Q: The target is the glucose-specific PTS EIIA domain from Oceanobacillus iheyensis.

Target sequence: DPVFAQKMMGEGVAVKPANGEVISPVDGEVKLVFQTKHAIIVEAENNAEILIHIGLDTVNLEGEGFTAHVKDGDIVKVGDKLMSFDIATIEEKATSSITPIIISN

Starting nanobody, numbered sequentially along the chain: QLQLVESGGGLVQAGGSMRLSCAASGSISNYVMGWHRQAPGKQRELVAAIYRTFAIYDDSVKGRFTISRDNTKNTVYLQMNSLKVEDTAVYYCARRKDFFSSRVYWGQGTQVTVSS

The predicted pose of the binder on its target:
Amino acid sequence: DPVFAQKMMGEGVAVKPANGEVISPVDGEVKLVFQTKHAIIVEAENNAEILIHIGLDTVNLEGEGFTAHVKDGDIVKVGDKLMSFDIATIEEKATSSITPIIISN
Amino acid sequence: QLQLVESGGGLVQAGGSMRLSCAASGSISNYVMGWHRQAPGKQRELVAAIYRTFAIYDDSVKGRFTISRDNTKNTVYLQMNSLKVEDTAVYYCARRKDFFSSRVYWGQGTQVTVSS
């Protein structure tokens, strides 16, 4: 849904990853590592929740190419490694490696 | 085949409150559920979406609307407070596999009319 995707990106930022590593943008707590490991939610100390969604249509990879380095409930600091992913796999098998970062308060 | 049935719409005065419900004929547990709205002559626009406890809102409704879900009843809700005439629209329930999925299952819509 392009309209939904454009609206979601307007509420946050999107990055094109240079490598296959996602680091925490905040000090906080891991609220949810998605079952397919393509996305993660971290809660910052100010209670803002941050969704980092690796690629587009990457839920359909069903975990292929993704590694989680944290689990629900872990305490993290800025710069801690959260997830690794294989950029080539995503670009071959998903729609895009563009990675939205969405903040909810 | 999945069915999404919205209810709870109607006429309300500005400043009032209303709760919309969306009953799904199948499980919603592992899906992104959402509410969109379409005012006359405008495109259908996102109002709110939720996955588990993570919710996002359009800026025009933040602080006034709350999306929630009851997975045991396969139902998603939209609590609308401090309603404004600008909130008048047909409200649609939506189910997506993921936040950025292109495939969307829509309900039939429920009319919300806010009078001044």
């Amino acid at each position: 849904d392009p309209v939904f995707a454009q609206k979601m990106m307007g509420e946050g930022v999107a990055v094109k990853p240079a490598n296959g590593e996602v680091i925490s943008p905040v000090d906080g707590e891991v609220k949810l590592v998605f079952q397919t490991k393509h996305a993660i939610i971290v809660e910052a100390e100010n209670n803002a929740e941050i969704l980092i969604h690796i690629g587009l249509d990457t839920v359909n990879l069903e975990g292929e190419g993704f590694t989680a380095h944290v689990k629900d409930g872990d305490i993290v600091k800025v710069g801690d490694k959260l997830m690794s992913f294989d950029i080539a796999t995503i670009e071959e098998k998903a729609t895009s490696s563009i990675t939205p970062i969405i903040i909810s308060n | 085949q999945l069915q999404l049935v919205e209810s709870g719409g109607g006429l309300v005065q500005a400043g009032g409150s209303m709760r919309l419900s969306c009953a799904a004929s199948g499980s919603i547990s592992n899906y992104v559920m959402g509410w969109h709205r379409q005012a006359p002559g405008k495109q259908r626009e996102l109002v709110a979406a939720i996955y588990r406890t993570f919710a996002i809102y359009d800026d025009s409704v933040k602080g006034r609307f709350t999306i929630s879900r009851d997975n045991t009843k396969n139902t998603v809700y939209l609590q609308m407070n401090s309603l404004k005439v600008e909130d008048t629209a047909v409200y649609y329930c939506a189910r997506r596999k993921d936040f950025f999925s292109s495939r969307v299952y829509w309900g039939q819509g429920t009319q919300v009319t806010v009078s001044s």

A: The structures and binding effects that follow may be plausible, but all are computed rather than measured.

Q: What does Ser29Ile do in the binder's CDR1?

A: It is predicted to be tolerated, with no gain, so the starting design remains the running best. Neither side chain keeps a lasting contact with the target, which probably leaves the added hydrophobic bulk nothing to rest against.

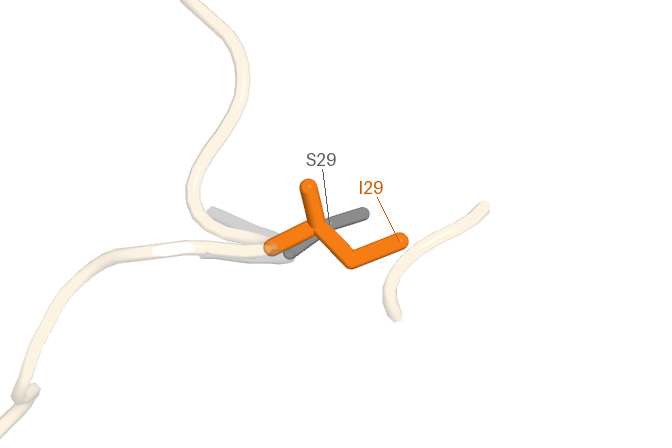
Ser29Ile is shown with the old side chain gray and the new one orange; target residues, blue in other close-ups, are too distant to appear. Each close-up shows one of several predicted models, with close polar atoms joined by dashes; the description keeps to bonds found in a majority of the models.

Q: What about Arg52Ile in CDR2?

A: The variant ranks about the same and is not kept. Isoleucine lies against target Leu32 just as arginine does, suggesting that this contact relies on the hydrocarbon part of arginine more than on its charge.

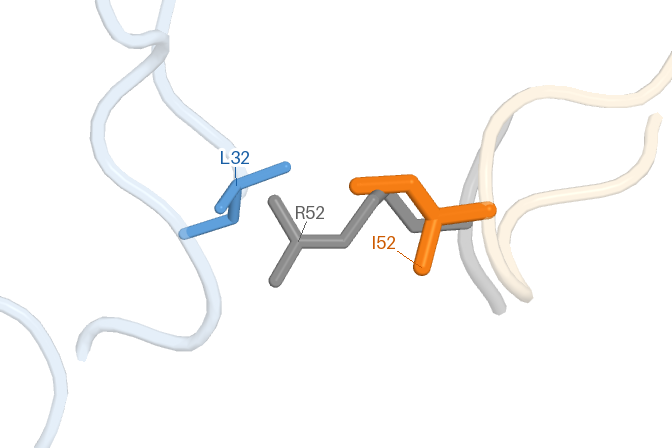
Arg52Ile is shown with target Leu32.

Q: How does Ala55Thr, in the same loop, fare?

A: The modelled interaction is essentially unchanged, so alanine stays. Both residues hydrogen-bond to target Ser104 through their backbone, and threonine adds a backbone-to-backbone bond with target Asn105. These bonds do not use the binder's side chain, which may be why its identity matters little.

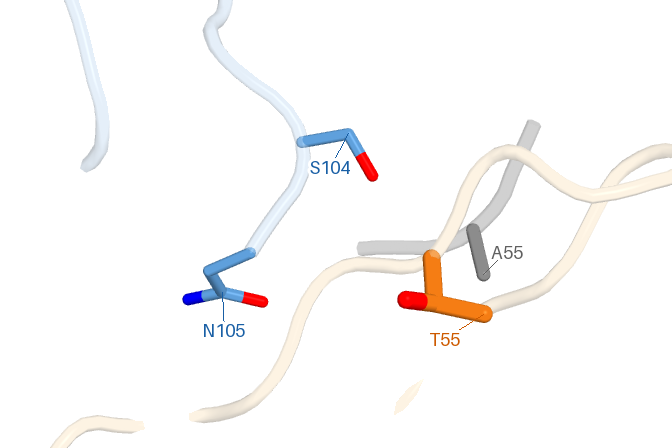
Ala55Thr is shown with target Ser104 and Asn105.

Q: And Tyr51Phe, also in CDR2?

A: This change is predicted to be advantageous and enters the running best. The ring loses its hydroxyl but still sits against target Leu32 and Phe34. Elsewhere, binder Phe100 and Ser102 gain hydrogen bonds to target Asp57. A plain aromatic ring suits nonpolar neighbors, but since its partners are the same, the local contacts do not establish why it ranks higher.

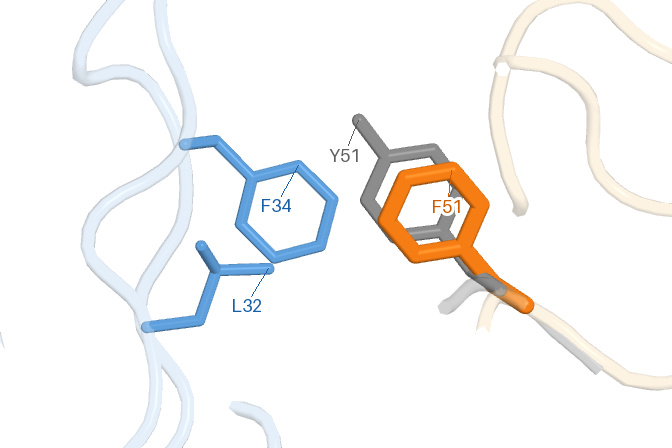
Tyr51Phe is shown with target Leu32 and Phe34.

Q: What happens with Val104Ile in CDR3?

A: It is expected to neither help nor hurt, and the running best stands. Valine only grazes target Asp1, while the longer isoleucine rests against it. A little more hydrocarbon beside a charged residue probably offers little.

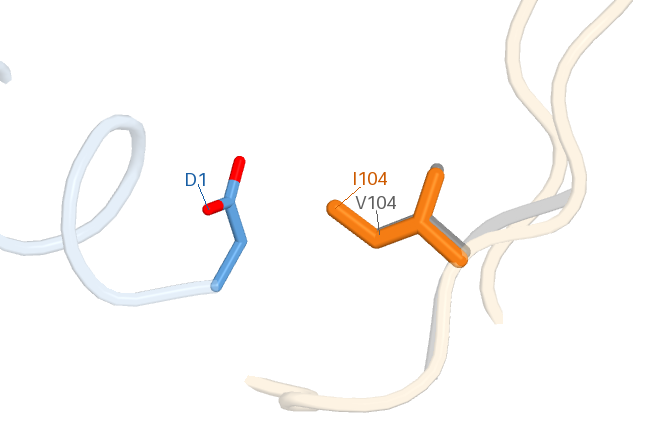
Val104Ile is shown with target Asp1.

Q: What comes of Lys97Leu+Phe99Val, both in CDR3?

A: The pair is predicted to be severely damaging and is dropped. Leu97 keeps lysine's contact with target Val59. Val99 touches target Leu51, as phenylalanine does, and also target Phe4 and Met8, so the contacts alone do not explain the fall. Losing a large ring from a hydrophobic patch could be costly, as could losing the lysine's charge, but this variant cannot separate the two.

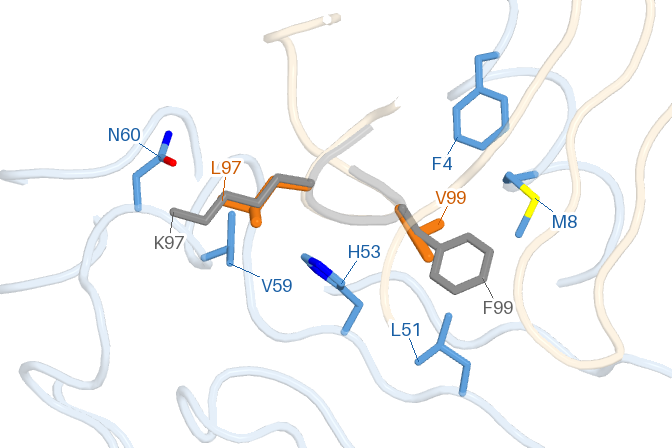
Lys97Leu+Phe99Val is shown with target Phe4, Met8, Leu51, His53, Val59 and Asn60.

Q: How about Val32Ala+Val104Ile, spanning CDR1 and CDR3?

A: This variant ranks higher, and both changes are carried forward. Binder position 32 has no persistent target contact before or after, while Ile104 again settles against target Asp1. Elsewhere, binder Phe54 gains contact with target Ile50, and binder Phe99 with target Phe4. Since Val104Ile alone makes no difference, the smaller residue at 32 may let the loops settle differently, either by itself or together with the isoleucine.

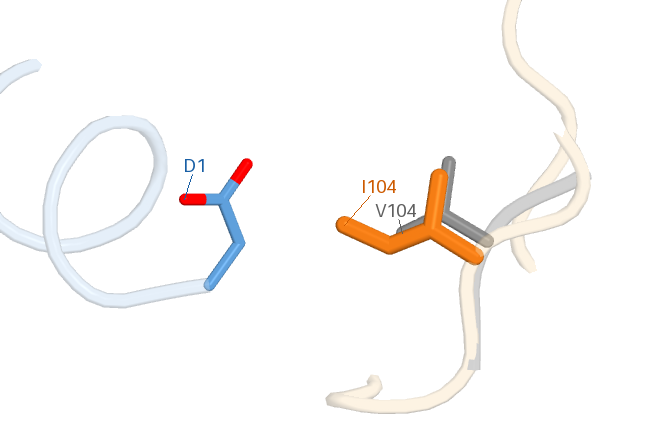
Val104Ile is shown with target Asp1.

Q: What if Phe51Tyr now restores the original CDR2 residue?

A: The reversal is predicted to be tolerated, though without a gain, so Phe51 stays. Either ring leans on target Phe34. The earlier advantage of phenylalanine therefore seems to depend on the surrounding design.

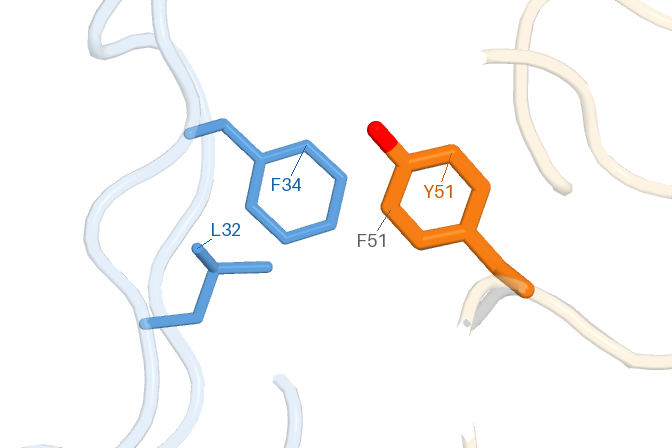
Phe51Tyr is shown with target Leu32 and Phe34.

Q: What does Ser101Asp do in CDR3?

A: It is predicted to stabilize the complex and joins the running best. Serine only brushes target Asp57 and Val59, whereas aspartate fits against Val59 and hydrogen-bonds to target Asn60. It also puts a negative charge near that of Asp57, but the new bond and closer fit apparently outweigh the repulsion.

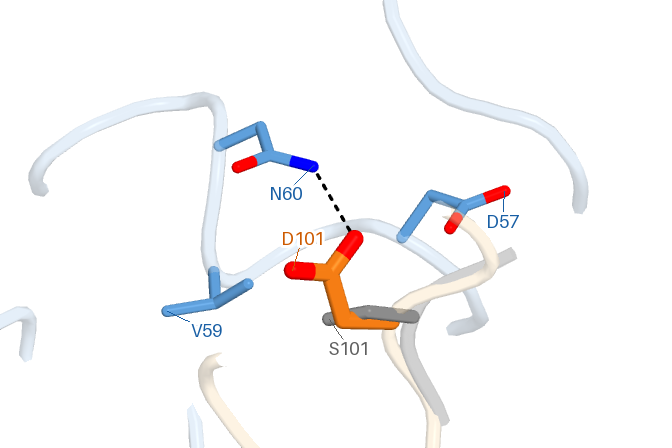
Ser101Asp is shown with target Asp57, Val59 and Asn60.

Q: And Arg103Gln, further along that loop?

A: The ranking hardly moves, and arginine is retained. Its hydrogen bond to target Asn60 disappears, and glutamine finds no regular partner. That bond appears dispensable, perhaps because binder Asp101 also engages Asn60.

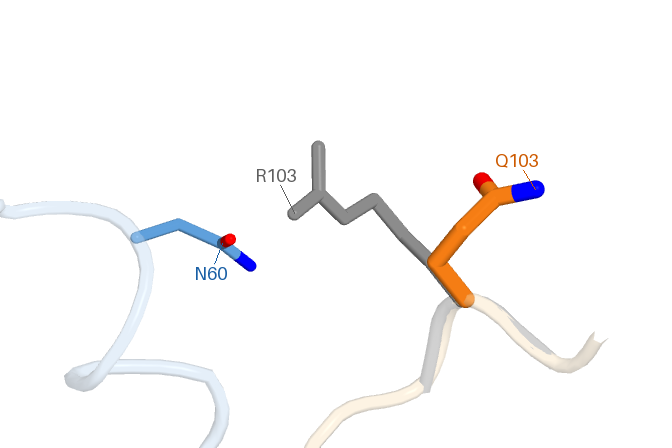
Arg103Gln is shown with target Asn60.

Q: How does Arg52Trp+Phe54Gln in CDR2 turn out?

A: The modelled interaction gets much weaker, so neither change is kept. Trp52 preserves the contact with target Leu32 and extends to target Lys31 and Ile41. Binder Phe54 had nestled among target Ile41, Glu49, Ile50, Leu51, Ile102, Ile103 and Ser104. Glutamine instead hydrogen-bonds to the backbones of Glu49 and Ile102 and rests only against Ser104. Stripping the ring from this largely hydrophobic site is a likely cause, although the bulky tryptophan may also contribute.

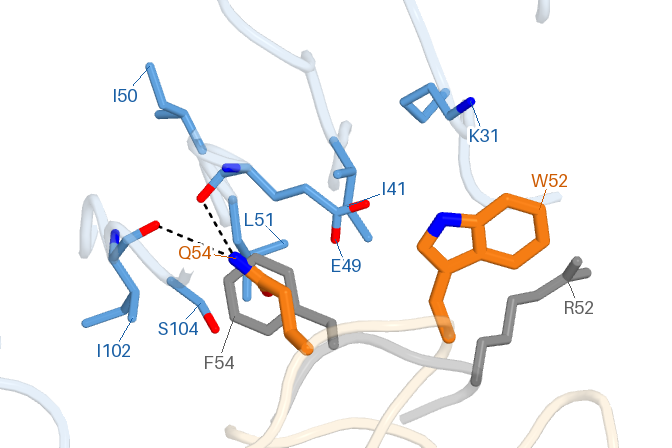
Arg52Trp+Phe54Gln is shown with target Lys31, Ile41, Glu49, Ile50, Leu51, Ile102 and Ser104.

Q: What does Phe51Tyr do now that the binder carries Asp101?

A: Once more it is predicted to be neutral, and phenylalanine remains. Both rings meet target Phe34. A salt bridge between binder Asp58 and target Lys7 drops out of the model, with no evident net cost.

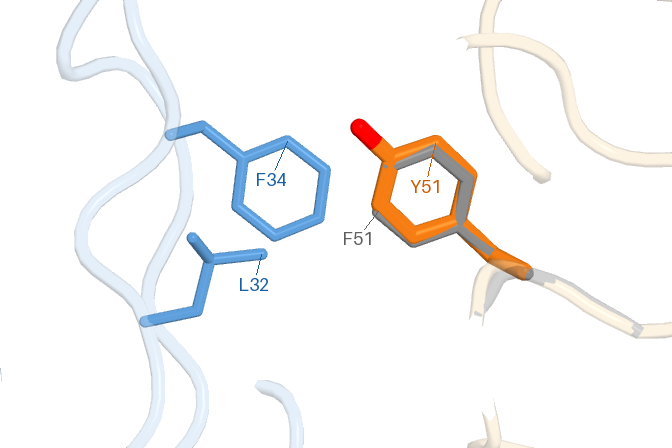
Phe51Tyr is shown with target Leu32 and Phe34.

Q: What about Arg52Ser in CDR2?

A: That change is expected to hurt, so Arg52 stays. Arginine lies along target Leu32, while the short serine holds no stable contact. Given that isoleucine is tolerated in the starting design, this position seems to need enough nonpolar side chain to reach Leu32.

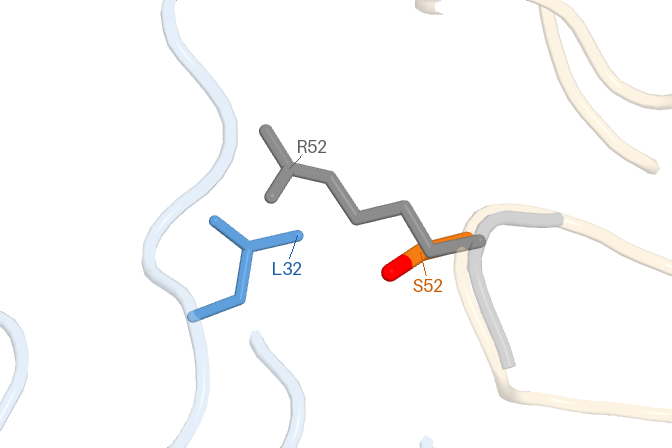
Arg52Ser is shown with target Leu32.

Q: And Arg96Ala in CDR3?

A: It ranks slightly higher and becomes the running best. Arginine only skims target Met8, whereas alanine sits against target Phe4. Binder Ala49 also gains contact with Phe4, and binder His36 hydrogen-bonds to its backbone, though binder Phe99 and Phe100 lose touch with Met8. Removing a long, charged side chain may let the target's ring fit more snugly.

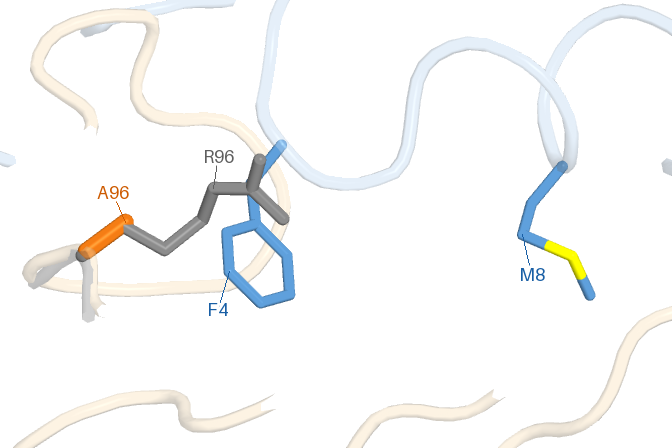
Arg96Ala is shown with target Phe4 and Met8.

Q: Which design is best overall?

A: The one carrying Val32Ala+Tyr51Phe+Arg96Ala+Ser101Asp+Val104Ile. It ranks far higher than the start, and its interface is predicted with confidence.

Final sequence: QLQLVESGGGLVQAGGSMRLSCAASGSISNYAMGWHRQAPGKQRELVAAIFRTFAIYDDSVKGRFTISRDNTKNTVYLQMNSLKVEDTAVYYCARAKDFFDSRIYWGQGTQVTVSS

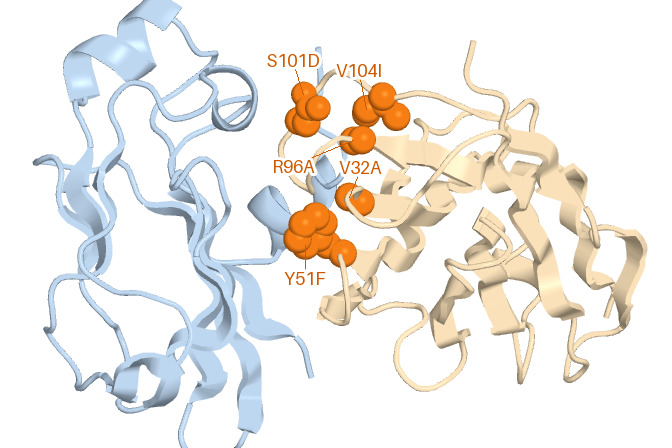
The final complex is shown with the target pale blue, the binder pale orange and the side chains that differ from the start as orange spheres.

Q: What does this target want from a binder?

A: The predictions favor aromatic side chains on its hydrophobic strands. In the final model, binder Phe54 covers target Ile41, Ile50, Leu51 and Ile102; binder Phe99 meets target Leu51 and Phe4; and binder Phe100, never varied, lies against target His53, Leu56, Pro100 and Ile102. At binder position 51, either phenylalanine or tyrosine can serve against target Phe34, while position 52 appears to need enough hydrocarbon to reach target Leu32.

Around target Phe4, the favored design has small side chains, with binder Ala32, Ala49, Ala94 and Ala96 joining His36 and Ile104 around the ring. Polar contacts complete the site: binder Asp98 hydrogen-bonds to target His38 and His53, and binder Asp101 to target Asn60.

The predictions argue against a short polar residue at binder position 52. They also suggest keeping the rings at 54 and 99, with the caution that each is replaced only alongside another change.